Target, a C_GCAxxG_C_C family protein from Eubacteriales: MDKHIEKAMQLRSNAMCPNCAETIMMTYAEELGLSESQMKALGTNFGGGMKSGSTCGAVTGALMVLGALGISDPHIVGEFQRKMKENHNGMINCFDLLRANAQAGGQKKPHCDGMIKEAIELIEEYR

Starting nanobody, numbered sequentially along the chain: QVQLQESGGGLVQAGGSLRLSCAASGNISSLYEMGWYRQAPGKEREFVAAIFDMGLAYYADSVKGRFTISRDNAKNTVYLQMNSLKPEDTAVYYCASGGEDYWGQGTQVTVSS

Here is the predicted structure of the unmutated complex.
């Protein structure tokens, strides 16, 4: 298992579990030379689809990490989003993803953890 | 810290209705989404319904059309209206924040045949 995915899943196993955006940001804090608390704070308002059910926090958190890694090519940024959507019937909004997952009988935390893993795999692919 | 307190559970005959309430207090920054979960004896806890701050709501397939989640943001309270209750709805019902990091103590709902 990739060390970033291991770190992210350890964070998600905490009783005070960070949201998807916070988790991805915190996972990359050390290698970016930033504190986990600063990275958590930057991601806080992006959880729950920016607290409104819009763009998934795994997507927004990963885009922030890509930017911090110096990756801003719009073709890469666009391809990241396309690949995230491809695995989810073209959906990227937290509300749409969660509704579809619930209708399929899935549980929320495994769904969100899967989104985090997918996002980290793509970060590592493009860095 | 967030404290969540459920109320409104009880014993009801099949076909009946109950309304659950979940009052939230404390640091409510994680309350942009609130949800209801339930756990029947010997089973894993399962998702029932959730609602976002702006009113977007979604449901498990097993309760869709029978249960309605709503919220009163001025009171920091979420409600679950349960209609057409069935014996298989018998469970302890839990209120939880969207991050699933805060949980209430649960309220028992028992549906007799």
């Amino acid at each position: 298992m990739d060390k970033h995915i291991e770190k992210a899943m350890q964070l998600r196993s905490n009783a005070m579990c960070p949201n998807c955006a916070e988790t991805i940001m915190m996972t990359y804090a050390e290698e970016l030379g930033l504190s986990e608390s600063q990275m958590k704070a930057l991601g806080t308002n992006f959880g729950g689809g920016m607290k409104s059910g819009s763009t998934c926090g795994a997507v927004t958190g990963a885009l922030m990490v890509l930017g911090a890694l110096g990756i801003s090519d719009p073709h890469i940024v666009g391809e990241f989003q396309r690949k995230m959507k491809e695995n989810h019937n073209g959906m990227i909004n937290c509300f749409d993803l969660l509704r579809a997952n619930a209708q399929a009988g899935g549980q929320k935390k495994p769904h969100c953890d899967g989104m985090i893993k997918e996002a980290i795999e793509l970060i590592e692919e493009y860095r | 810290q967030v404290q969540l307190q459920e109320s409104g559970g009880g014993l009801v005959q099949a076909g009946g209705s109950l309304r659950l309430s979940c009052a939230a207090s404390g640091n409510i920054s994680s309350l942009y989404e609130m949800g209801w979960y339930r756990q029947a004896p010997g089973k894993e806890r399962e998702f029932v319904a959730a609602i976002f701050d702006m009113g977007l709501a979604y449901y498990a397939d097993s309760v869709k059309g029978r249960f309605t989640i709503s919220r009163d943001n001025a009171k920091n309270t979420v409600y679950l209206q349960m209609n057409s209750l069935k014996p298989e709805d018998t469970a302890v019902y839990y209120c939880a924040s969207g991050g699933e990091d805060y949980w209430g103590q649960g309220t028992q709902v028992t549906v007799s045949s």

Every structure and binding outcome here is a computer prediction, not a laboratory measurement.

## Step 1: F52->Q

What does F52->Q, in the nanobody's CDR2, do to affinity for the target?

Prediction: It lowers affinity sharply.

In the starting design, F52 lies against the target's G48, S52, G53 and F95. Glycines have no side chain, so they leave backbone exposed for a flat ring to rest on, and F95 offers an aromatic partner. With the polar, flexible glutamine, the model finds no convincing bound arrangement, which suggests that the ring is an anchor. The starting design remains the template, the best design so far and the one each new mutation is made on.

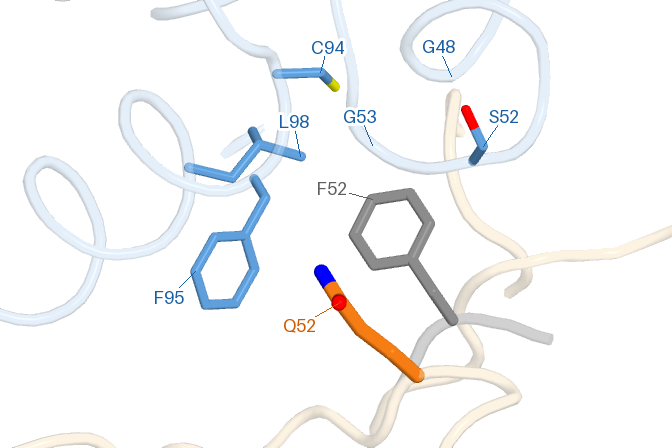
F52->Q near target G48, S52, G53 and F95, with the old side chain in gray, the new one in orange and target residues in blue. These views use one predicted model apiece and draw its polar contacts as dashes; some don't hold up in repeat predictions, and the text doesn't count them.

## Step 2: F52->H

Does the F52->H variant enhance binding to the target?

Prediction: No, it greatly reduces binding.

Histidine keeps a flat aromatic ring, but a smaller and much more polar one, and again the complex cannot be modeled with confidence. A ring alone seems insufficient. The patch formed by target G48, S52, G53 and F95 probably needs phenylalanine's size and hydrophobic surface, so F52 stays.

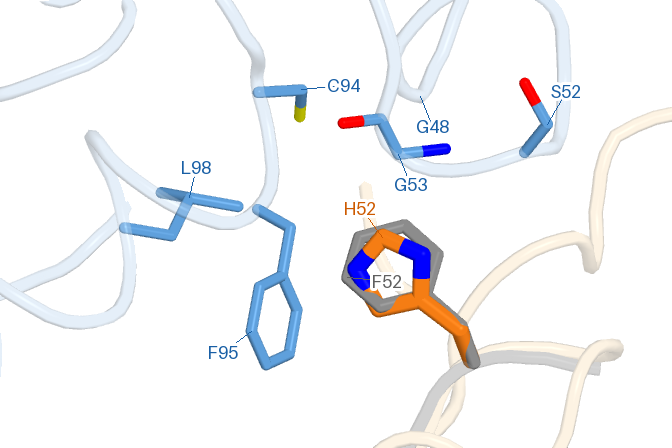
F52->H with target G48, S52, G53, C94, F95 and L98.

## Step 3: Y58->T

Is complex formation favored or disfavored by Y58->T in CDR2?

Prediction: Strongly disfavored.

The nanobody's Y58 stretches along a target helix, touching F95, L98, R99 and A102. A tyrosine is broad enough to cover hydrophobic side chains across successive helical turns, along with the nonpolar stem of an arginine. Threonine has far less reach, and the variant has no reliable docked position. Losing that coverage is the likely cause, and the template keeps Y58.

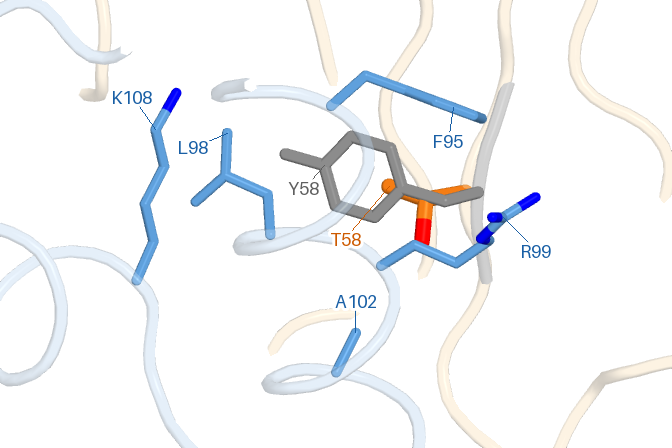
Y58->T, with the variant laid onto the template's pose, beside target F95, L98, R99, A102 and K108.

## Step 4: S30->R

Does S30->R in CDR1 improve binding, or is it a liability?

Prediction: Neither; it's roughly neutral.

S30 has no consistent contact with the target. Arginine reaches far enough to form a salt bridge with target E22, but that also brings its positive charge close to target K40. Attraction and repulsion may cancel, a reminder to check the neighbors of any new charge pair. The mutation is not carried forward.

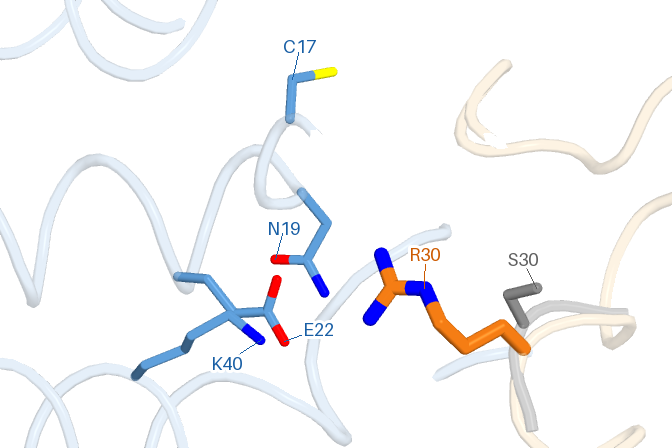
S30->R with target C17, N19, E22 and K40.

## Step 5: L56->E

After L56->E in CDR2, how well does the nanobody bind?

Prediction: Probably less well than before.

L56 sits against target F95, the same ring that the nanobody's F52 and Y58 touch. Glutamate still reaches F95, so the contact survives, but its chemistry changes. A carboxylate is costly to strip of water, and this one gains no salt bridge in return. Leucine appears to be the better neighbor for a phenyl ring, and it stays.

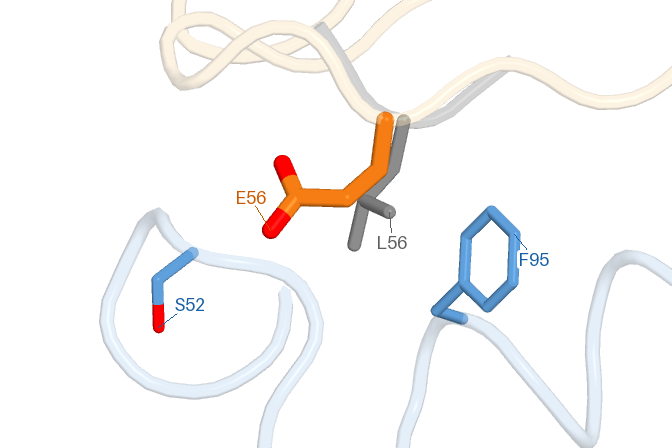
L56->E beside target S52 and F95.

## Step 6: D101->N

What happens to affinity with D101->N in CDR3?

Prediction: It rises.

D101 rests against M16, in a target loop. Asparagine keeps that contact and adds a hydrogen bond to the backbone of target C17. The two side chains are almost the same shape, but asparagine is neutral and its amide can donate hydrogen bonds, which a charged aspartate cannot. The new bond, perhaps helped by removing a charge next to methionine, plausibly explains the gain. D101->N joins the template.

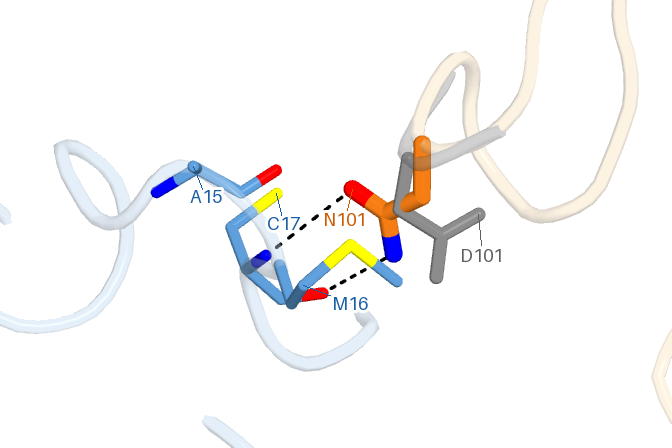
D101->N next to target A15, M16 and C17.

## Step 7: A57->P

Does A57->P in CDR2 strengthen binding?

Prediction: No, binding is essentially unaltered.

A57 lies between the nanobody's L56 and Y58, yet only grazes target F95, and proline does the same. Proline restricts the backbone and removes its amide hydrogen, which this position seems to tolerate. It offers the target nothing new, though, and the template retains alanine.

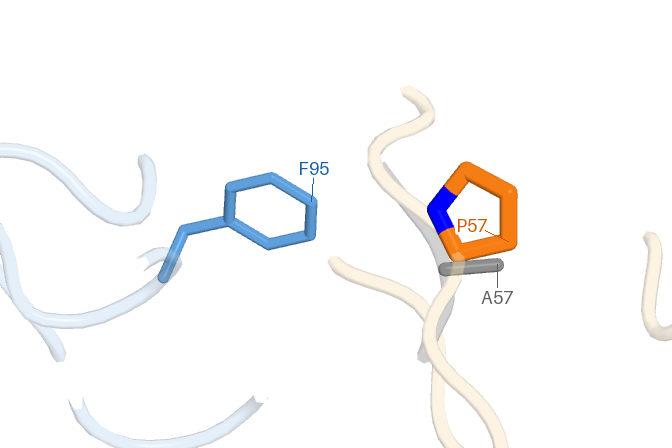
A57->P beside target F95.

## Step 8: Y32->L

Does Y32->L in CDR1 favor or disfavor the complex?

Prediction: It disfavors the complex heavily.

Y32 covers G47, G48 and K51 in a target loop. As with the nanobody's F52, an aromatic ring meets exposed glycine backbone, here with a lysine alongside. Leucine is hydrophobic but shorter and branched, and with it the model cannot settle on a binding mode. The site seems to need tyrosine's reach and flat face more than hydrophobicity as such. Y32 stays.

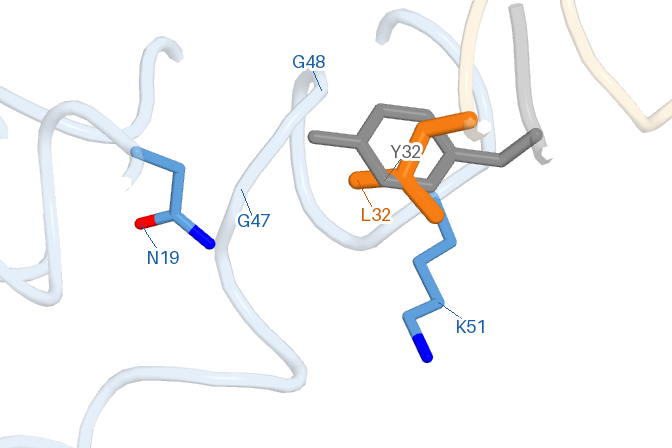
Y32->L with target N19, G47, G48 and K51.

## Step 9: G99->L

Is G99->L in CDR3 a help to binding or a liability?

Prediction: It improves binding.

G99 makes no lasting contact with the target. Leucine fills out the position and meets target P18 and N19, with the proline ring providing a natural nonpolar partner. Nearby, the nanobody's N101 now nestles against target C17 as well. The benefit probably comes from covering unused surface and fitting CDR3 more closely to this target loop. The template now carries D101->N/G99->L.

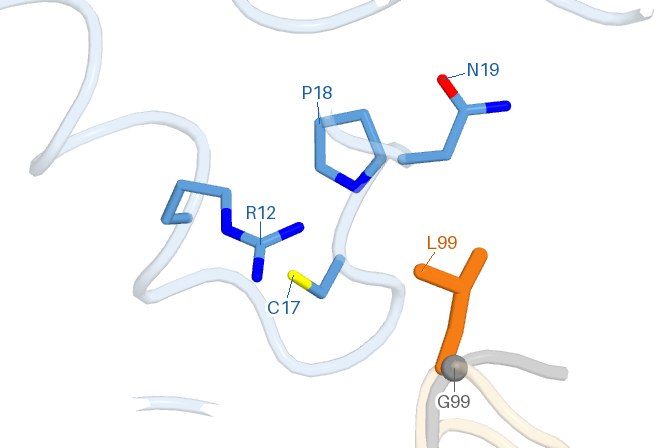
G99->L with target R12, C17, P18 and N19.

## Step 10: M54->V

With M54->V in CDR2, how well does the nanobody bind?

Prediction: Probably better than before.

Despite its length, M54 only brushes target S52. The shorter valine makes firm contact with that serine, and the nanobody's F52 extends its contacts to target L98. A compact, less flexible side chain may let CDR2 sit closer, so part of the gain could come through the neighboring ring. The template becomes D101->N/G99->L/M54->V.

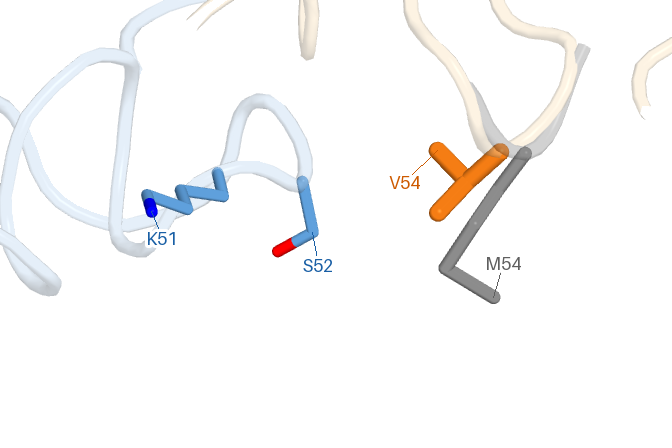
M54->V beside target K51 and S52.

## Step 11: A57->M

How does A57->M in CDR2 affect affinity?

Prediction: It lowers affinity sharply.

Alanine here is still only in glancing contact with target F95, yet methionine leaves the model without a trustworthy complex. That faint contact does not explain such a large effect. Since the compact proline was tolerated on an earlier template, one possibility is that a long side chain crowds the site or shifts the nanobody's L56 and Y58. The template is unchanged.

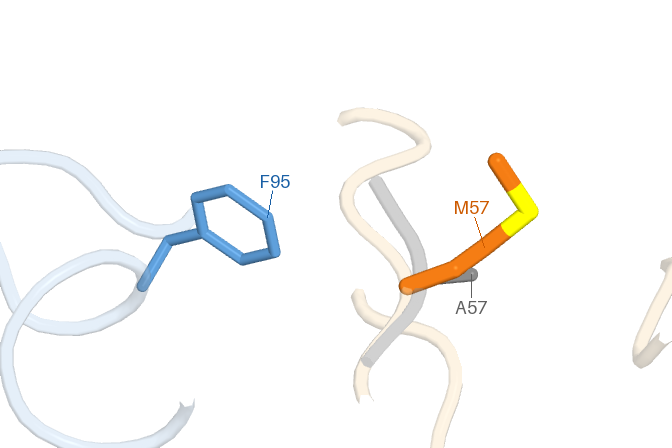
A57->M, with the variant laid onto the template's pose, near target F95.

## Step 12: F52->Q on the current template

Does F52->Q enhance binding now that D101->N/G99->L/M54->V is in place?

Prediction: No, it greatly reduces binding.

In this template, F52 touches target L98 in addition to G48, S52, G53 and F95. Glutamine again yields no dependable bound structure, just as in step 1. The gains made elsewhere apparently cannot stand in for this hydrophobic ring, and F52 is kept.

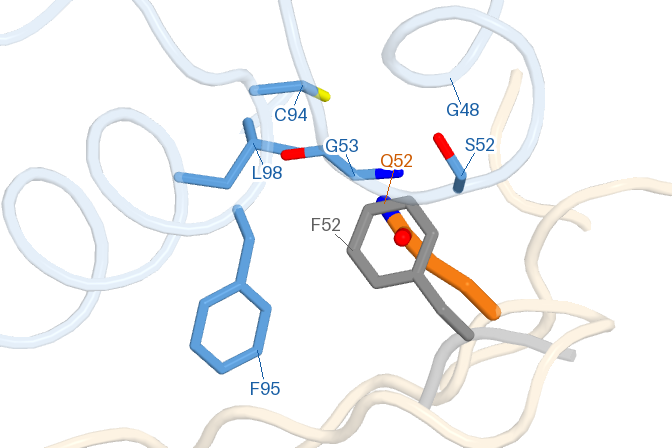
F52->Q on the current template, with target G48, S52, G53, C94, F95 and L98.

## Step 13: Y32->V

Is complex formation favored or disfavored by Y32->V in CDR1?

Prediction: Strongly disfavored.

Valine holds on to target K51 but loses tyrosine's contacts with G47 and G48. The effect spreads to CDR3, where L99 parts from target P18 and N101 loses its hydrogen bond to the C17 backbone. This suggests that Y32 both covers the glycines and helps position the nanobody for its CDR3 contacts. The mutation is dropped.

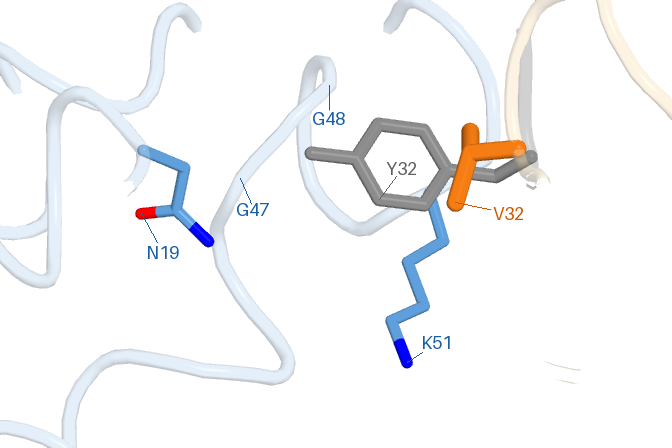
Y32->V with target N19, G47, G48 and K51.

## Step 14: G98->M

Does G98->M in CDR3 improve binding, or is it a liability?

Prediction: It's a serious liability.

G98 hydrogen-bonds through its backbone to target K108, the lysine that also forms a salt bridge with the nanobody's E33. Methionine has the same backbone groups, but the variant cannot be placed on the target with any certainty. There may be no room for a side chain, or the loop may need a bend that only glycine makes easily. G98 stays, even though its neighbor at position 99 benefited from added bulk.

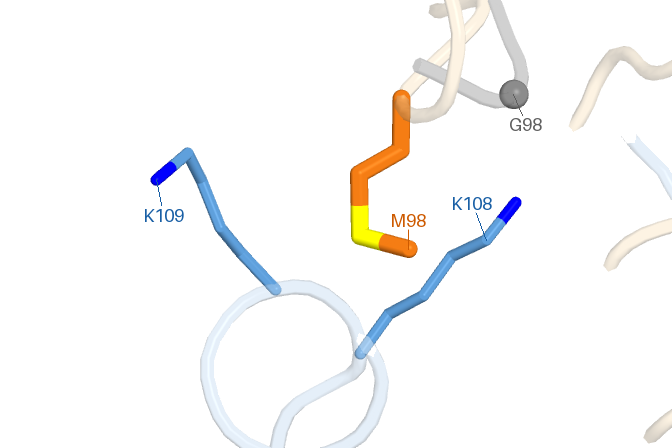
G98->M, with the variant laid onto the template's pose, beside target K108 and K109.

## Step 15: Y32->Q

After Y32->Q in CDR1, how well does the nanobody bind?

Prediction: Probably less well than before.

Like valine, glutamine keeps the contact with target K51 and gives up G47 and G48. The setback is milder than with valine or leucine, and the CDR3 contacts persist. Glutamine's length and flat, polar amide may imitate tyrosine a little better than a branched hydrocarbon does. Still, none of these replacements matches the ring, so Y32 remains.

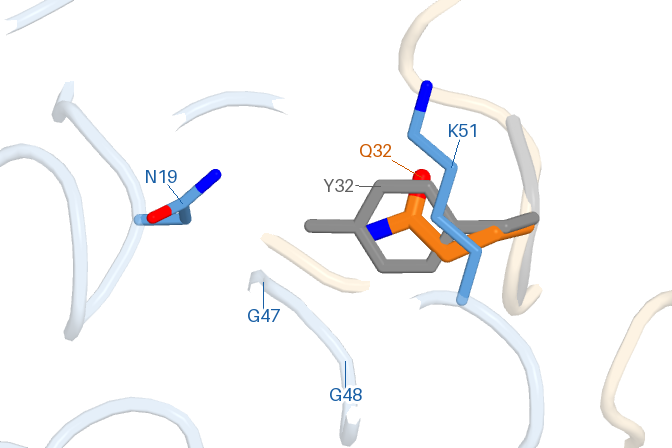
Y32->Q with target N19, G47, G48 and K51.

## Step 16: Y102->L

What does Y102->L in CDR3 do to affinity?

Prediction: It lowers affinity.

Y102 leans on target M16, a favorable pairing of an aromatic ring with a sulfur-containing side chain. Leucine finds no stable contact, and the surrounding interface rearranges. The nanobody's L99 leaves target P18 and N19, and N101 leaves M16. In exchange, its Q1 meets M16, while its E100 touches target K108 and hydrogen-bonds to the K109 backbone. These new contacts apparently fail to make up for the looser hold on the M16 loop, and Y102 is retained.

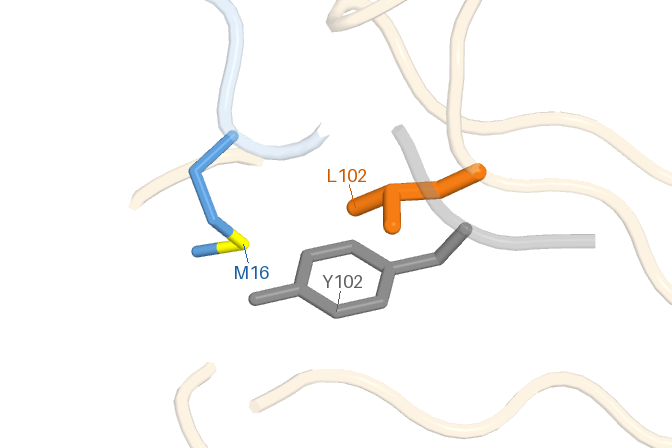
Y102->L beside target M16.

## The final design

The best design is the template from step 10, carrying M54->V/G99->L/D101->N. It is predicted to bind far better than the starting nanobody, and its interface is modeled with confidence.

Final sequence: QVQLQESGGGLVQAGGSLRLSCAASGNISSLYEMGWYRQAPGKEREFVAAIFDVGLAYYADSVKGRFTISRDNAKNTVYLQMNSLKPEDTAVYYCASGLENYWGQGTQVTVSS

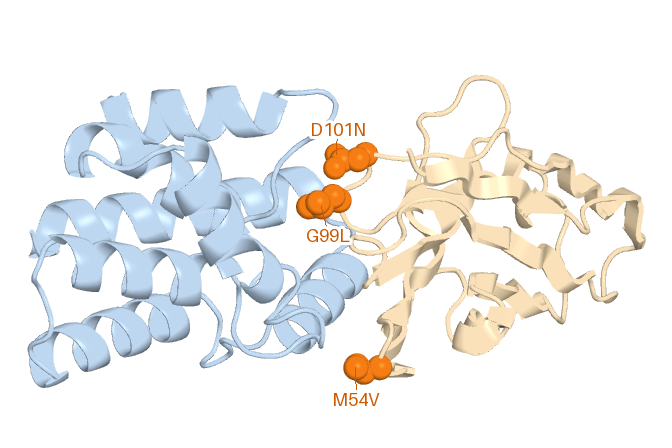
The whole final complex, with the target in pale blue, the nanobody in pale orange and the side chains that differ from the start as orange spheres.

## What this target wants

The predictions favor large aromatic side chains at the core of the interface. The nanobody's Y32 covers target G47, G48 and K51, its F52 bridges the G48, S52 and G53 patch to F95 and L98, and its Y58 follows the helix from F95 to A102. Around them, CDR2 does best with the hydrophobic L56 against target F95 and the compact V54 against target S52.

Along the target loop from M16 to N19, the predictions favor a hydrophobic leucine at nanobody position 99, a neutral hydrogen-bonding asparagine at 101 and an aromatic tyrosine at 102. Target K108 is held by the backbone of the nanobody's G98 and a salt bridge from E33. E33 was never varied, nor were the nanobody's F47, which touches target A102, and S29, whose backbone bonds to target K51 in the final model, so their importance is untested.

On the binder, the predictions argue against smaller or more polar replacements for the aromatic anchors, a negative charge at 56, and a long side chain at 57 or 98. A salt bridge that lands beside a like charge, as from position 30, offers no expected gain.